The target is a bacterial DUF4248 domain-containing protein.

Target sequence: MENSLNQNKVWGWGELALMYFPNISQKSATMQLLKWIRVSDELVGQLEKSGWHPGKKYLTPRQKDYIVGHLGEP

Starting nanobody, numbered sequentially along the chain: EVQLVESGGGLVQPGGSLRLSCAASGGTIDGNIVGWFRQAPGKEREFVAAIVSSTGNTAYADSVKGRFTISADNSKNTAYLQMNSLKPEDTAVYYCAKSSPSSKIDWGQGTLVTVSS

Modelled complex:
Amino acid sequence: MENSLNQNKVWGWGELALMYFPNISQKSATMQLLKWIRVSDELVGQLEKSGWHPGKKYLTPRQKDYIVGHLGEP
Amino acid sequence: EVQLVESGGGLVQPGGSLRLSCAASGGTIDGNIVGWFRQAPGKEREFVAAIVSSTGNTAYADSVKGRFTISADNSKNTAYLQMNSLKPEDTAVYYCAKSSPSSKIDWGQGTLVTVSS
Repeated sequence: MENSLNQNKVWGWGELALMYFPNISQKSATMQLLKWIRVSDELVGQLEKSGWHPGKKYLTPRQKDYIVGHLGEP
Repeated sequence: EVQLVESGGGLVQPGGSLRLSCAASGGTIDGNIVGWFRQAPGKEREFVAAIVSSTGNTAYADSVKGRFTISADNSKNTAYLQMNSLKPEDTAVYYCAKSSPSSKIDWGQGTLVTVSS
């Protein structure tokens, strides 16, 4: 477990995308992560019901957990 | 240990067709997302196509829509990418990826597709 003093516990949408798709631009990573997510109607439904939509900059812990739970850890 | 092995790459002339395979072992594709990504020399890796194997839902990059078709055969634990009307800009190493709930995303080692006269 990492140090509890880490202030960046809330995930940025682009931050998560770069973890899945490192070594490319954040714009490219977010587009690719979105396309990966959109193939799953179940995941899209869970994200939308929890208040997430394309254009949001941040993920709640629950939204991040939905993504990681469906795709796997980056 | 999950392993993904891509095959079907090769040299093809513009306008030609190839079919790529992604055979999984040590884990199932059923109920998972399987996708293809590609990386051309000097370029960023980019999304090509994905399928949810249990539902058949698909997504494609705009650059390949109408030319490429992704499919899955759960009984063979294999996903496929049918590539038609190939263009020189499709030249890349093609990688298969599989979602892995509660683990890391699985990646294959890649298969080279070259589209050239």

All structures and binding changes here are computed predictions, not laboratory measurements.

Consider I105W in the binder's CDR3. Relative to the starting design, our baseline, predicted affinity is sharply lowered. I105 rests against target Y20 and forms a backbone-to-backbone hydrogen bond with target E73. With tryptophan, no reliable binding pose emerges. The large, rigid ring may not fit where isoleucine does, and the mutation is dropped.

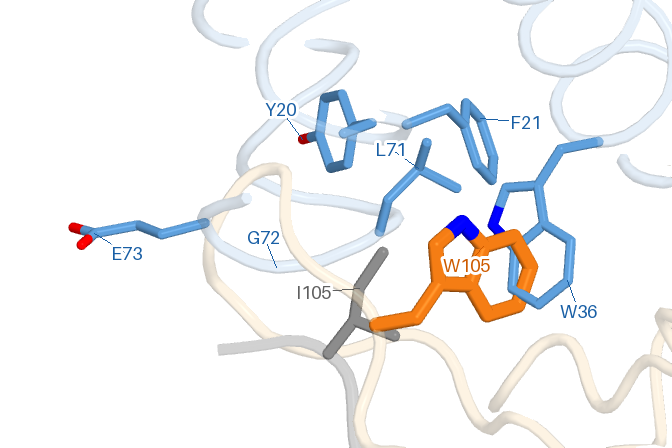
I105W overlaid on the earlier pose near target Y20, F21, W36 and E73, with the old side chain gray, the new one orange and target residues blue. The close-ups each come from a single predicted structure, whose polar contacts are dashed; the text follows the consensus of the predictions, so the two can differ.

When I33R is introduced in CDR1, the predicted complex is much tighter. Isoleucine packs against target W36 and V39. Arginine keeps that packing, reaches target L71 and hydrogen-bonds to the backbone of target W36 and I37. It seems to suit the site by pairing a long, partly nonpolar stem with a hydrogen-donating tip. Elsewhere, binder S99 gains a hydrogen bond to target W36 and binder Y60 a backbone bond to target K35, while CDR3 gives up backbone bonds to target L71 and E73. This mutant becomes the baseline.

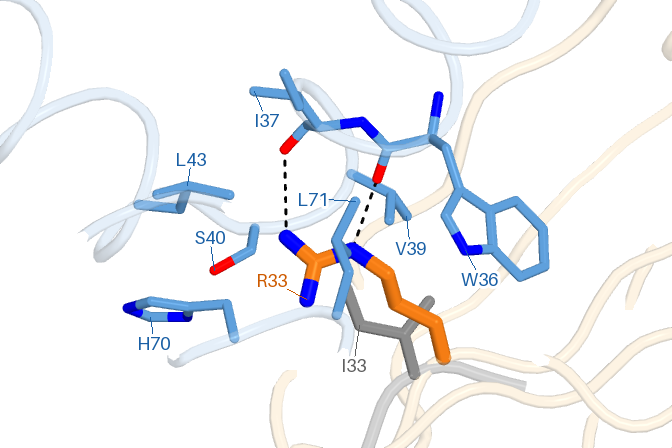
I33R with target W36, I37, V39 and L71.

If P101R is made in CDR3, the baseline is predicted to remain the better binder. Proline lies against target G69. Arginine instead touches target H70 and forms a salt bridge with target E42, while binder K104 loses contact with target P74. An exposed salt bridge is often worth little, and here it may not make up for losing proline's stiffening of the loop.

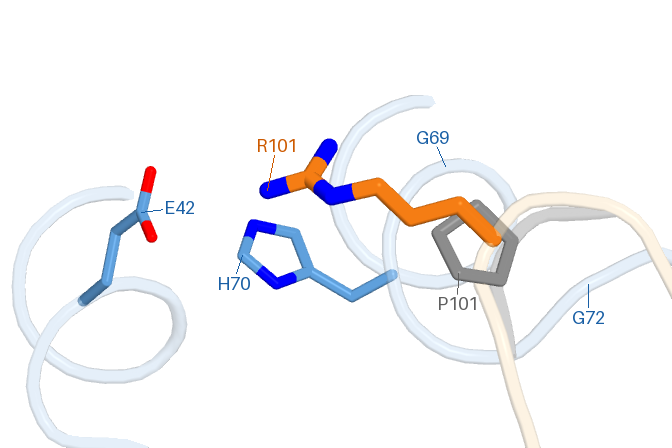
P101R with target E42, G69 and H70.

The sequence containing S99T in CDR3 is predicted to bind far more loosely. Threonine still packs against target W36 and L71, but lacks serine's hydrogen bond to W36. Binder S100 also loses its backbone bond to target G72, and binder P101 leaves target G69. The added methyl group probably disturbs both the hydroxyl's position and the surrounding loop, so S99 stays.

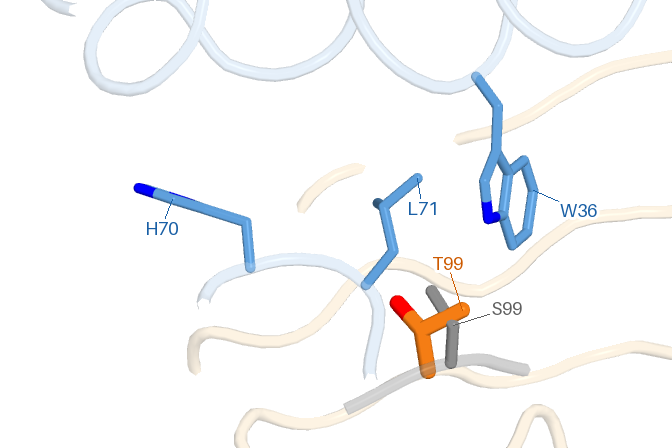
S99T with target W36, H70 and L71.

Consider N57R in CDR2 together with K98W in CDR3. Predicted affinity falls steeply. N57 touches target V39 and hydrogen-bonds to target D41. Arginine keeps the V39 contact, forms a salt bridge with D41 and bonds to the backbone of target R38. Binder residue 98 only grazes target W36 before and after. These contacts do not explain the loss, and we cannot assign it to either mutation. Both are dropped.

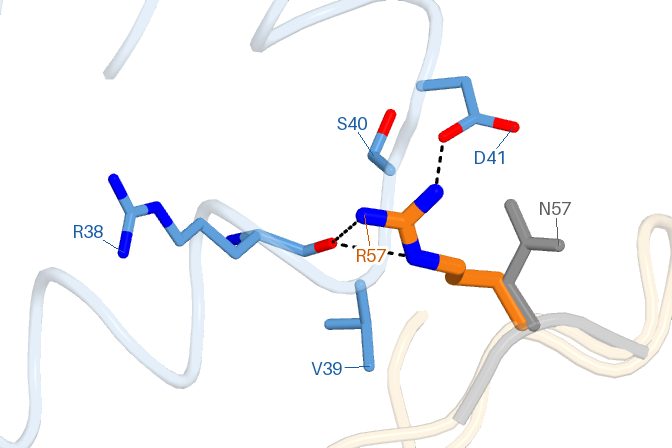
N57R with target R38, V39 and D41.

When S99R is introduced, the predicted complex is much weaker. Serine's hydrogen bond and packing at target W36 give way to a model with no dependable pose. A long, charged side chain probably cannot be accommodated in this spot, so the baseline stands.

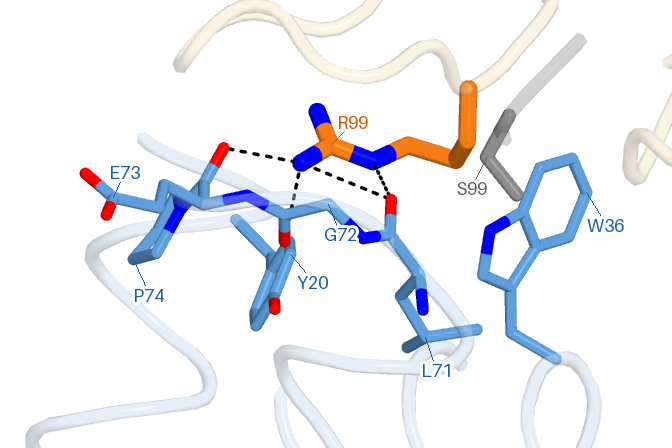
S99R with target Y20, W36, L71 and E73.

If D30S in CDR1 and V52L in CDR2 are made together, the baseline is predicted to be outperformed. Binder residue 30 has no stable target contact in either form. V52 touches target V39, and the longer leucine also reaches target S40. Meanwhile, binder R33 loses its bond to target I37, and binder A50 its contact with V39. Leucine's reach could explain the gain, but so could removing a negative charge, and neither change is tested alone. Both enter the baseline.

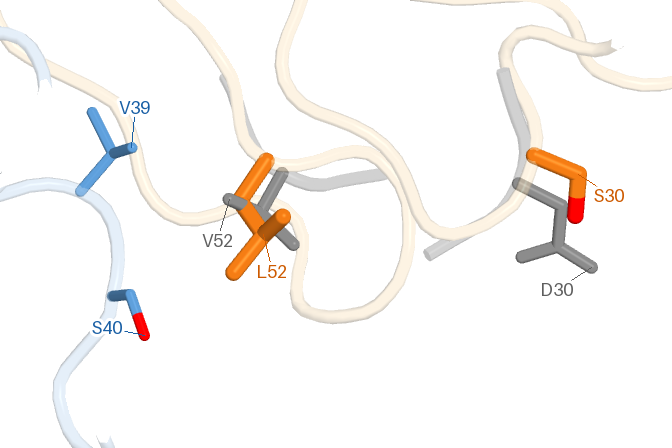
V52L and D30S, with target V39 and S40.

The sequence containing R33T and S100N is predicted to bind far more loosely. Threonine keeps the packing on target W36 and V39, but loses arginine's backbone bond to W36 and its reach to target L71. In CDR3, the backbone bond of residue 100 moves from target G72 to L71, and S99 lets go of target W36. The contacts resemble the starting design's, which suggests that R33 helps organize this loop, although S100N may contribute. Neither is kept.

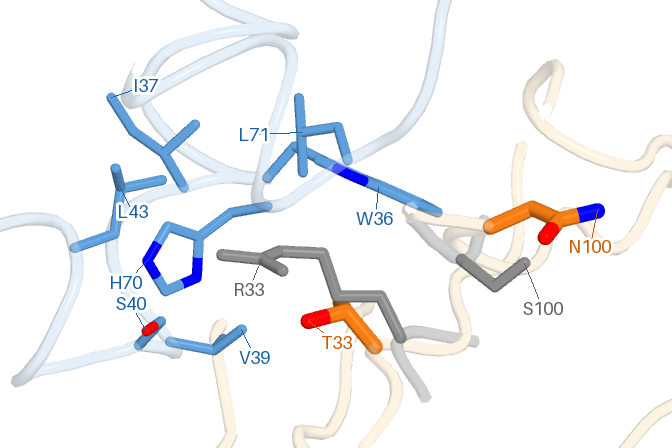
R33T and S100N, with target W36, V39 and L71.

Consider S99E. Relative to the baseline, predicted affinity is greatly lowered. Glutamate loses serine's hydrogen bond to target W36 and merely brushes target W36, H70 and L71. Binder F47, S100 and K104 lose contacts too. Side chains of both charges have now fared poorly here, which points to limited room or the cost of burying a charge. Serine stays.

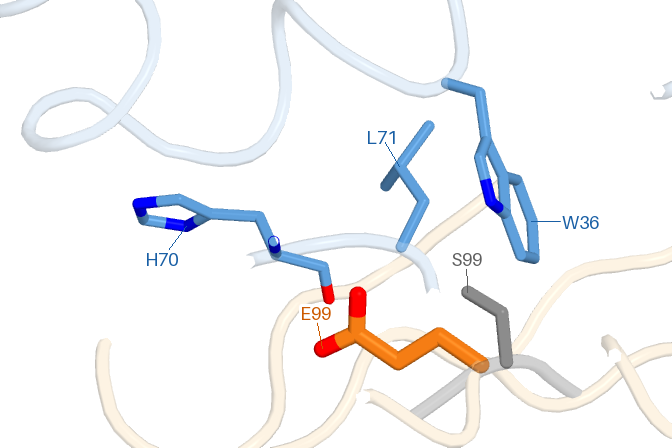
S99E with target W36, H70 and L71.

When S103T is introduced in CDR3, the predicted complex is essentially no different. Both residues only skim target L71, G72 and E73, so the extra methyl group presumably has little to help or hinder. Binder F47 loses its contact with target W36 at no evident cost. The baseline is unchanged.

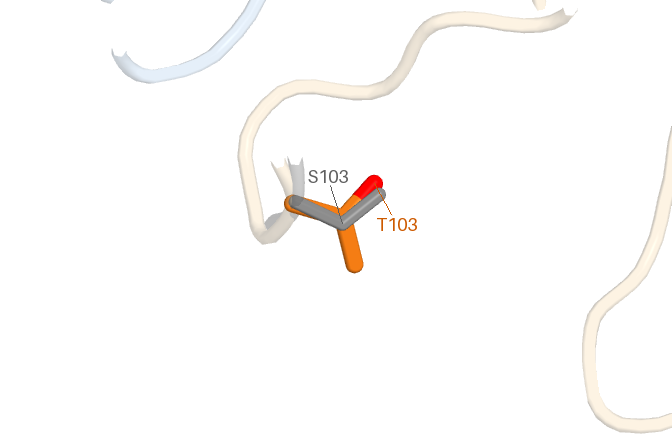
S103T, with no target residue near enough to be drawn.

If K104R is made in CDR3, the mutant is predicted to roughly match the baseline. Lysine and arginine both lie against P74, the target's terminal residue. Both are long and positively charged, and they seem to do the same job, so lysine remains.

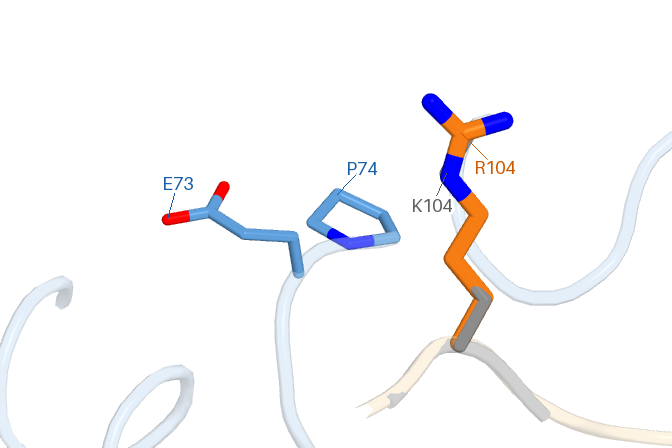
K104R with target E73 and P74.

The sequence containing L52P is predicted to bind much more loosely. Leucine covers target V39 and S40, whereas the proline mutant yields no trustworthy pose. Proline lacks a backbone NH and restricts the chain's angles, so it may distort CDR2 as well as shortening its reach. Leucine stays.

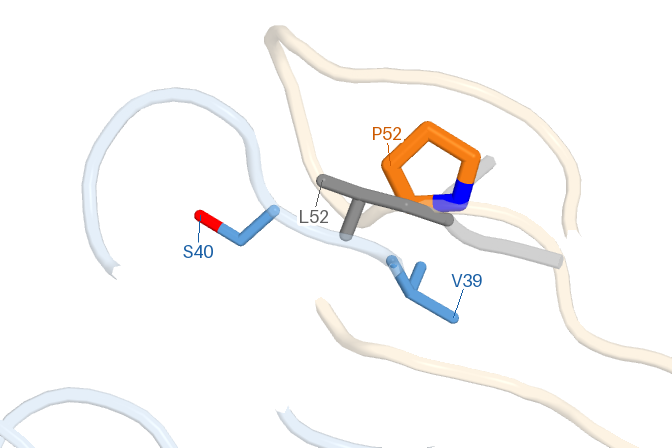
L52P with target V39 and S40.

Consider A59I in CDR2. Relative to the baseline, predicted affinity is raised. Alanine scarcely reaches target K35 and V39. Isoleucine packs against both and against target R38, and binder A50 regains contact with V39. Lysine and arginine have nonpolar stems beneath their charged tips, so a larger hydrophobic residue plausibly fills the gap between those stems and the valine. This mutant becomes the baseline.

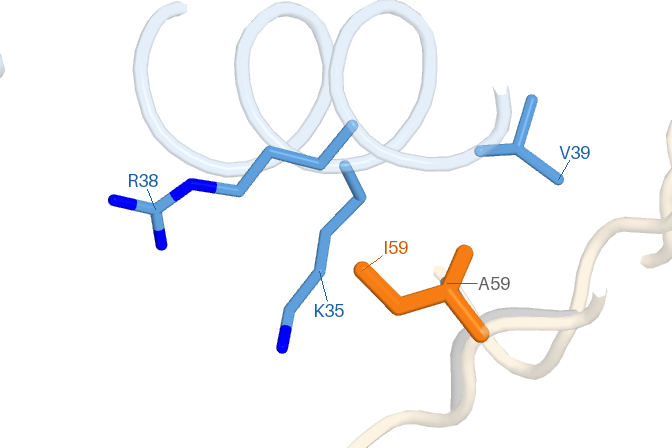
A59I with target K35, R38 and V39.

When T58R is introduced in CDR2, the predicted complex is about as tight as before. Threonine and arginine alike make only glancing contact with target V39. Neighbors along a strand tend to face opposite ways, so this side chain probably points away from the surface that binder I59 covers. It is not adopted.

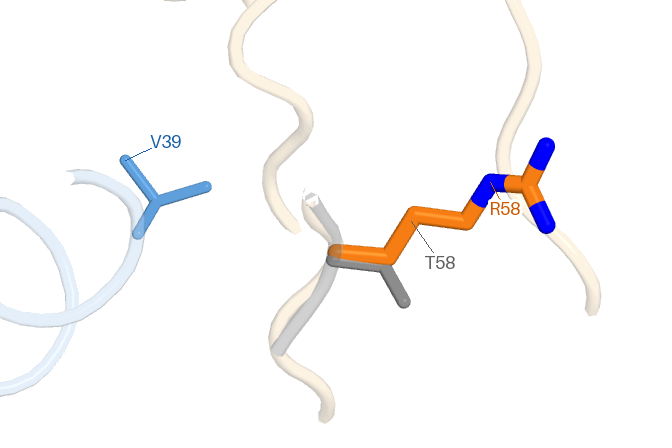
T58R with target V39.

If R33S is made, the baseline is predicted to be the far better binder. Serine hydrogen-bonds to target Q32 and W36 and still touches W36, but loses arginine's packing on target V39 and L71. The whole pose shifts, and binder framework residue E44 loses hydrogen bonds to target S25 and S28. With only position 33 changed, this suggests that hydrogen bonding cannot replace arginine's reach.

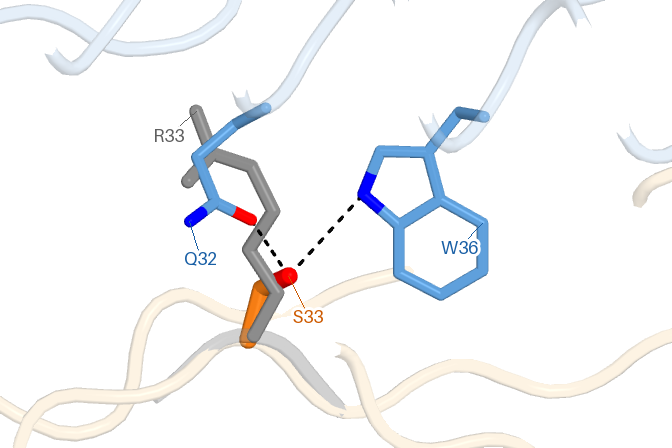
R33S with target Q32 and W36, the earlier binder overlaid on the new pose.

The sequence containing R33I and I59A is predicted to bind far more loosely. Both mutations restore starting residues. I33 touches target W36 and V39, but neither bonds to the W36 backbone nor reaches target L71. A59 gives up the packing along target K35, R38 and V39, and binder A50 loses its contacts. The loss agrees with the earlier separate gains, though we cannot divide it between the two positions. R33 and I59 stay.

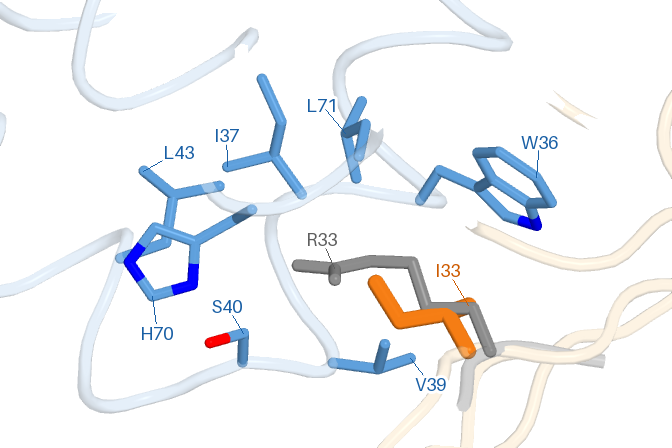
R33I with target W36, V39 and L71.

Consider K104R again, now with I59 in the baseline. Predicted affinity is neither appreciably raised nor lowered. Where lysine touches only target P74, arginine this time also touches target E73 and hydrogen-bonds to the P74 backbone. Contacts at an exposed chain end probably add little, and lysine remains.

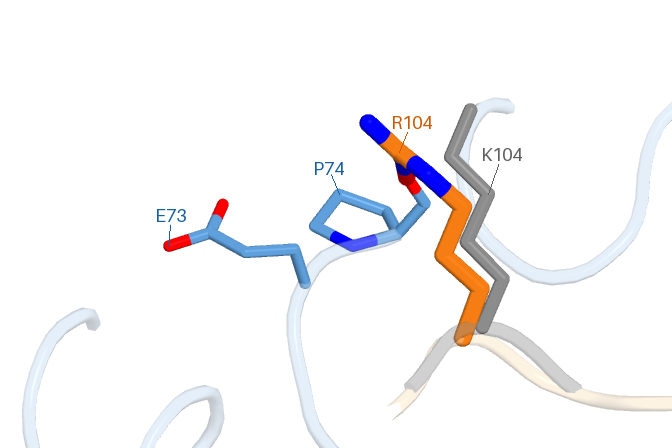
K104R with target E73 and P74.

When S99T is introduced into this baseline, the predicted complex is weaker, though by less than before. Threonine again packs on target W36 and L71 without serine's hydrogen bond to W36. Binder F47 loses contact with W36, and binder A50 with target V39. Added packing apparently does not compensate, so serine stays.

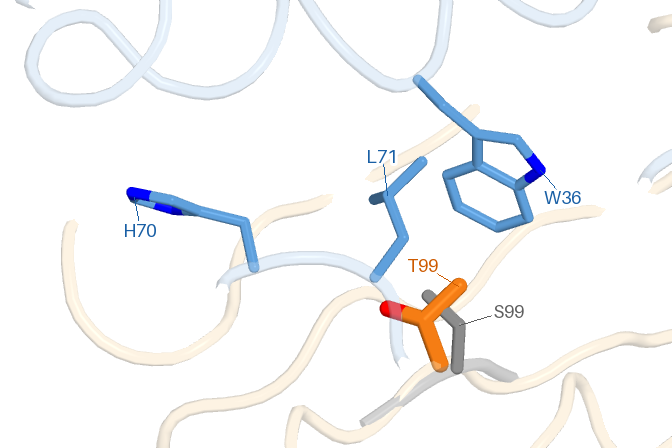
S99T with target W36, H70 and L71.

The best design overall carries D30S, I33R, V52L and A59I. It has a confidently modelled interface and is predicted to bind far better than the starting nanobody.

Final sequence: EVQLVESGGGLVQPGGSLRLSCAASGGTISGNRVGWFRQAPGKEREFVAAILSSTGNTIYADSVKGRFTISADNSKNTAYLQMNSLKPEDTAVYYCAKSSPSSKIDWGQGTLVTVSS

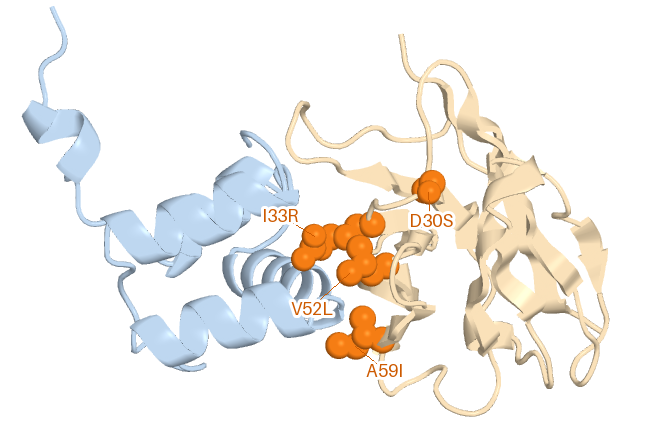
The final complex, with the target pale blue, the binder pale orange and side chains that differ from the start as orange spheres.

The predictions favor a binder built around target W36 and V39. Binder position 33 does best with arginine, long enough to reach target L71 and able to bond to the W36 backbone. Position 99 favors serine, whose small hydroxyl side chain bonds to W36. Position 59 prefers hydrophobic isoleucine to alanine against target K35, R38 and V39. Leucine at 52 also covers V39, though its benefit is seen only alongside S30. Around this core, binder F37, I105 and W107 pack on target F21, while binder E44 bonds to target S25 and S28, and binder N57 to target D41.

The predictions disfavor shorter residues at binder position 33, branching or charge at 99, proline at 52, tryptophan at 105 and arginine in place of P101. The mutations tried at 58, 103 and 104 make little difference. Overall, they favor well-fitted packing and hydrogen bonds at the center, while neither mutant with a new salt bridge at the edge improves predicted binding.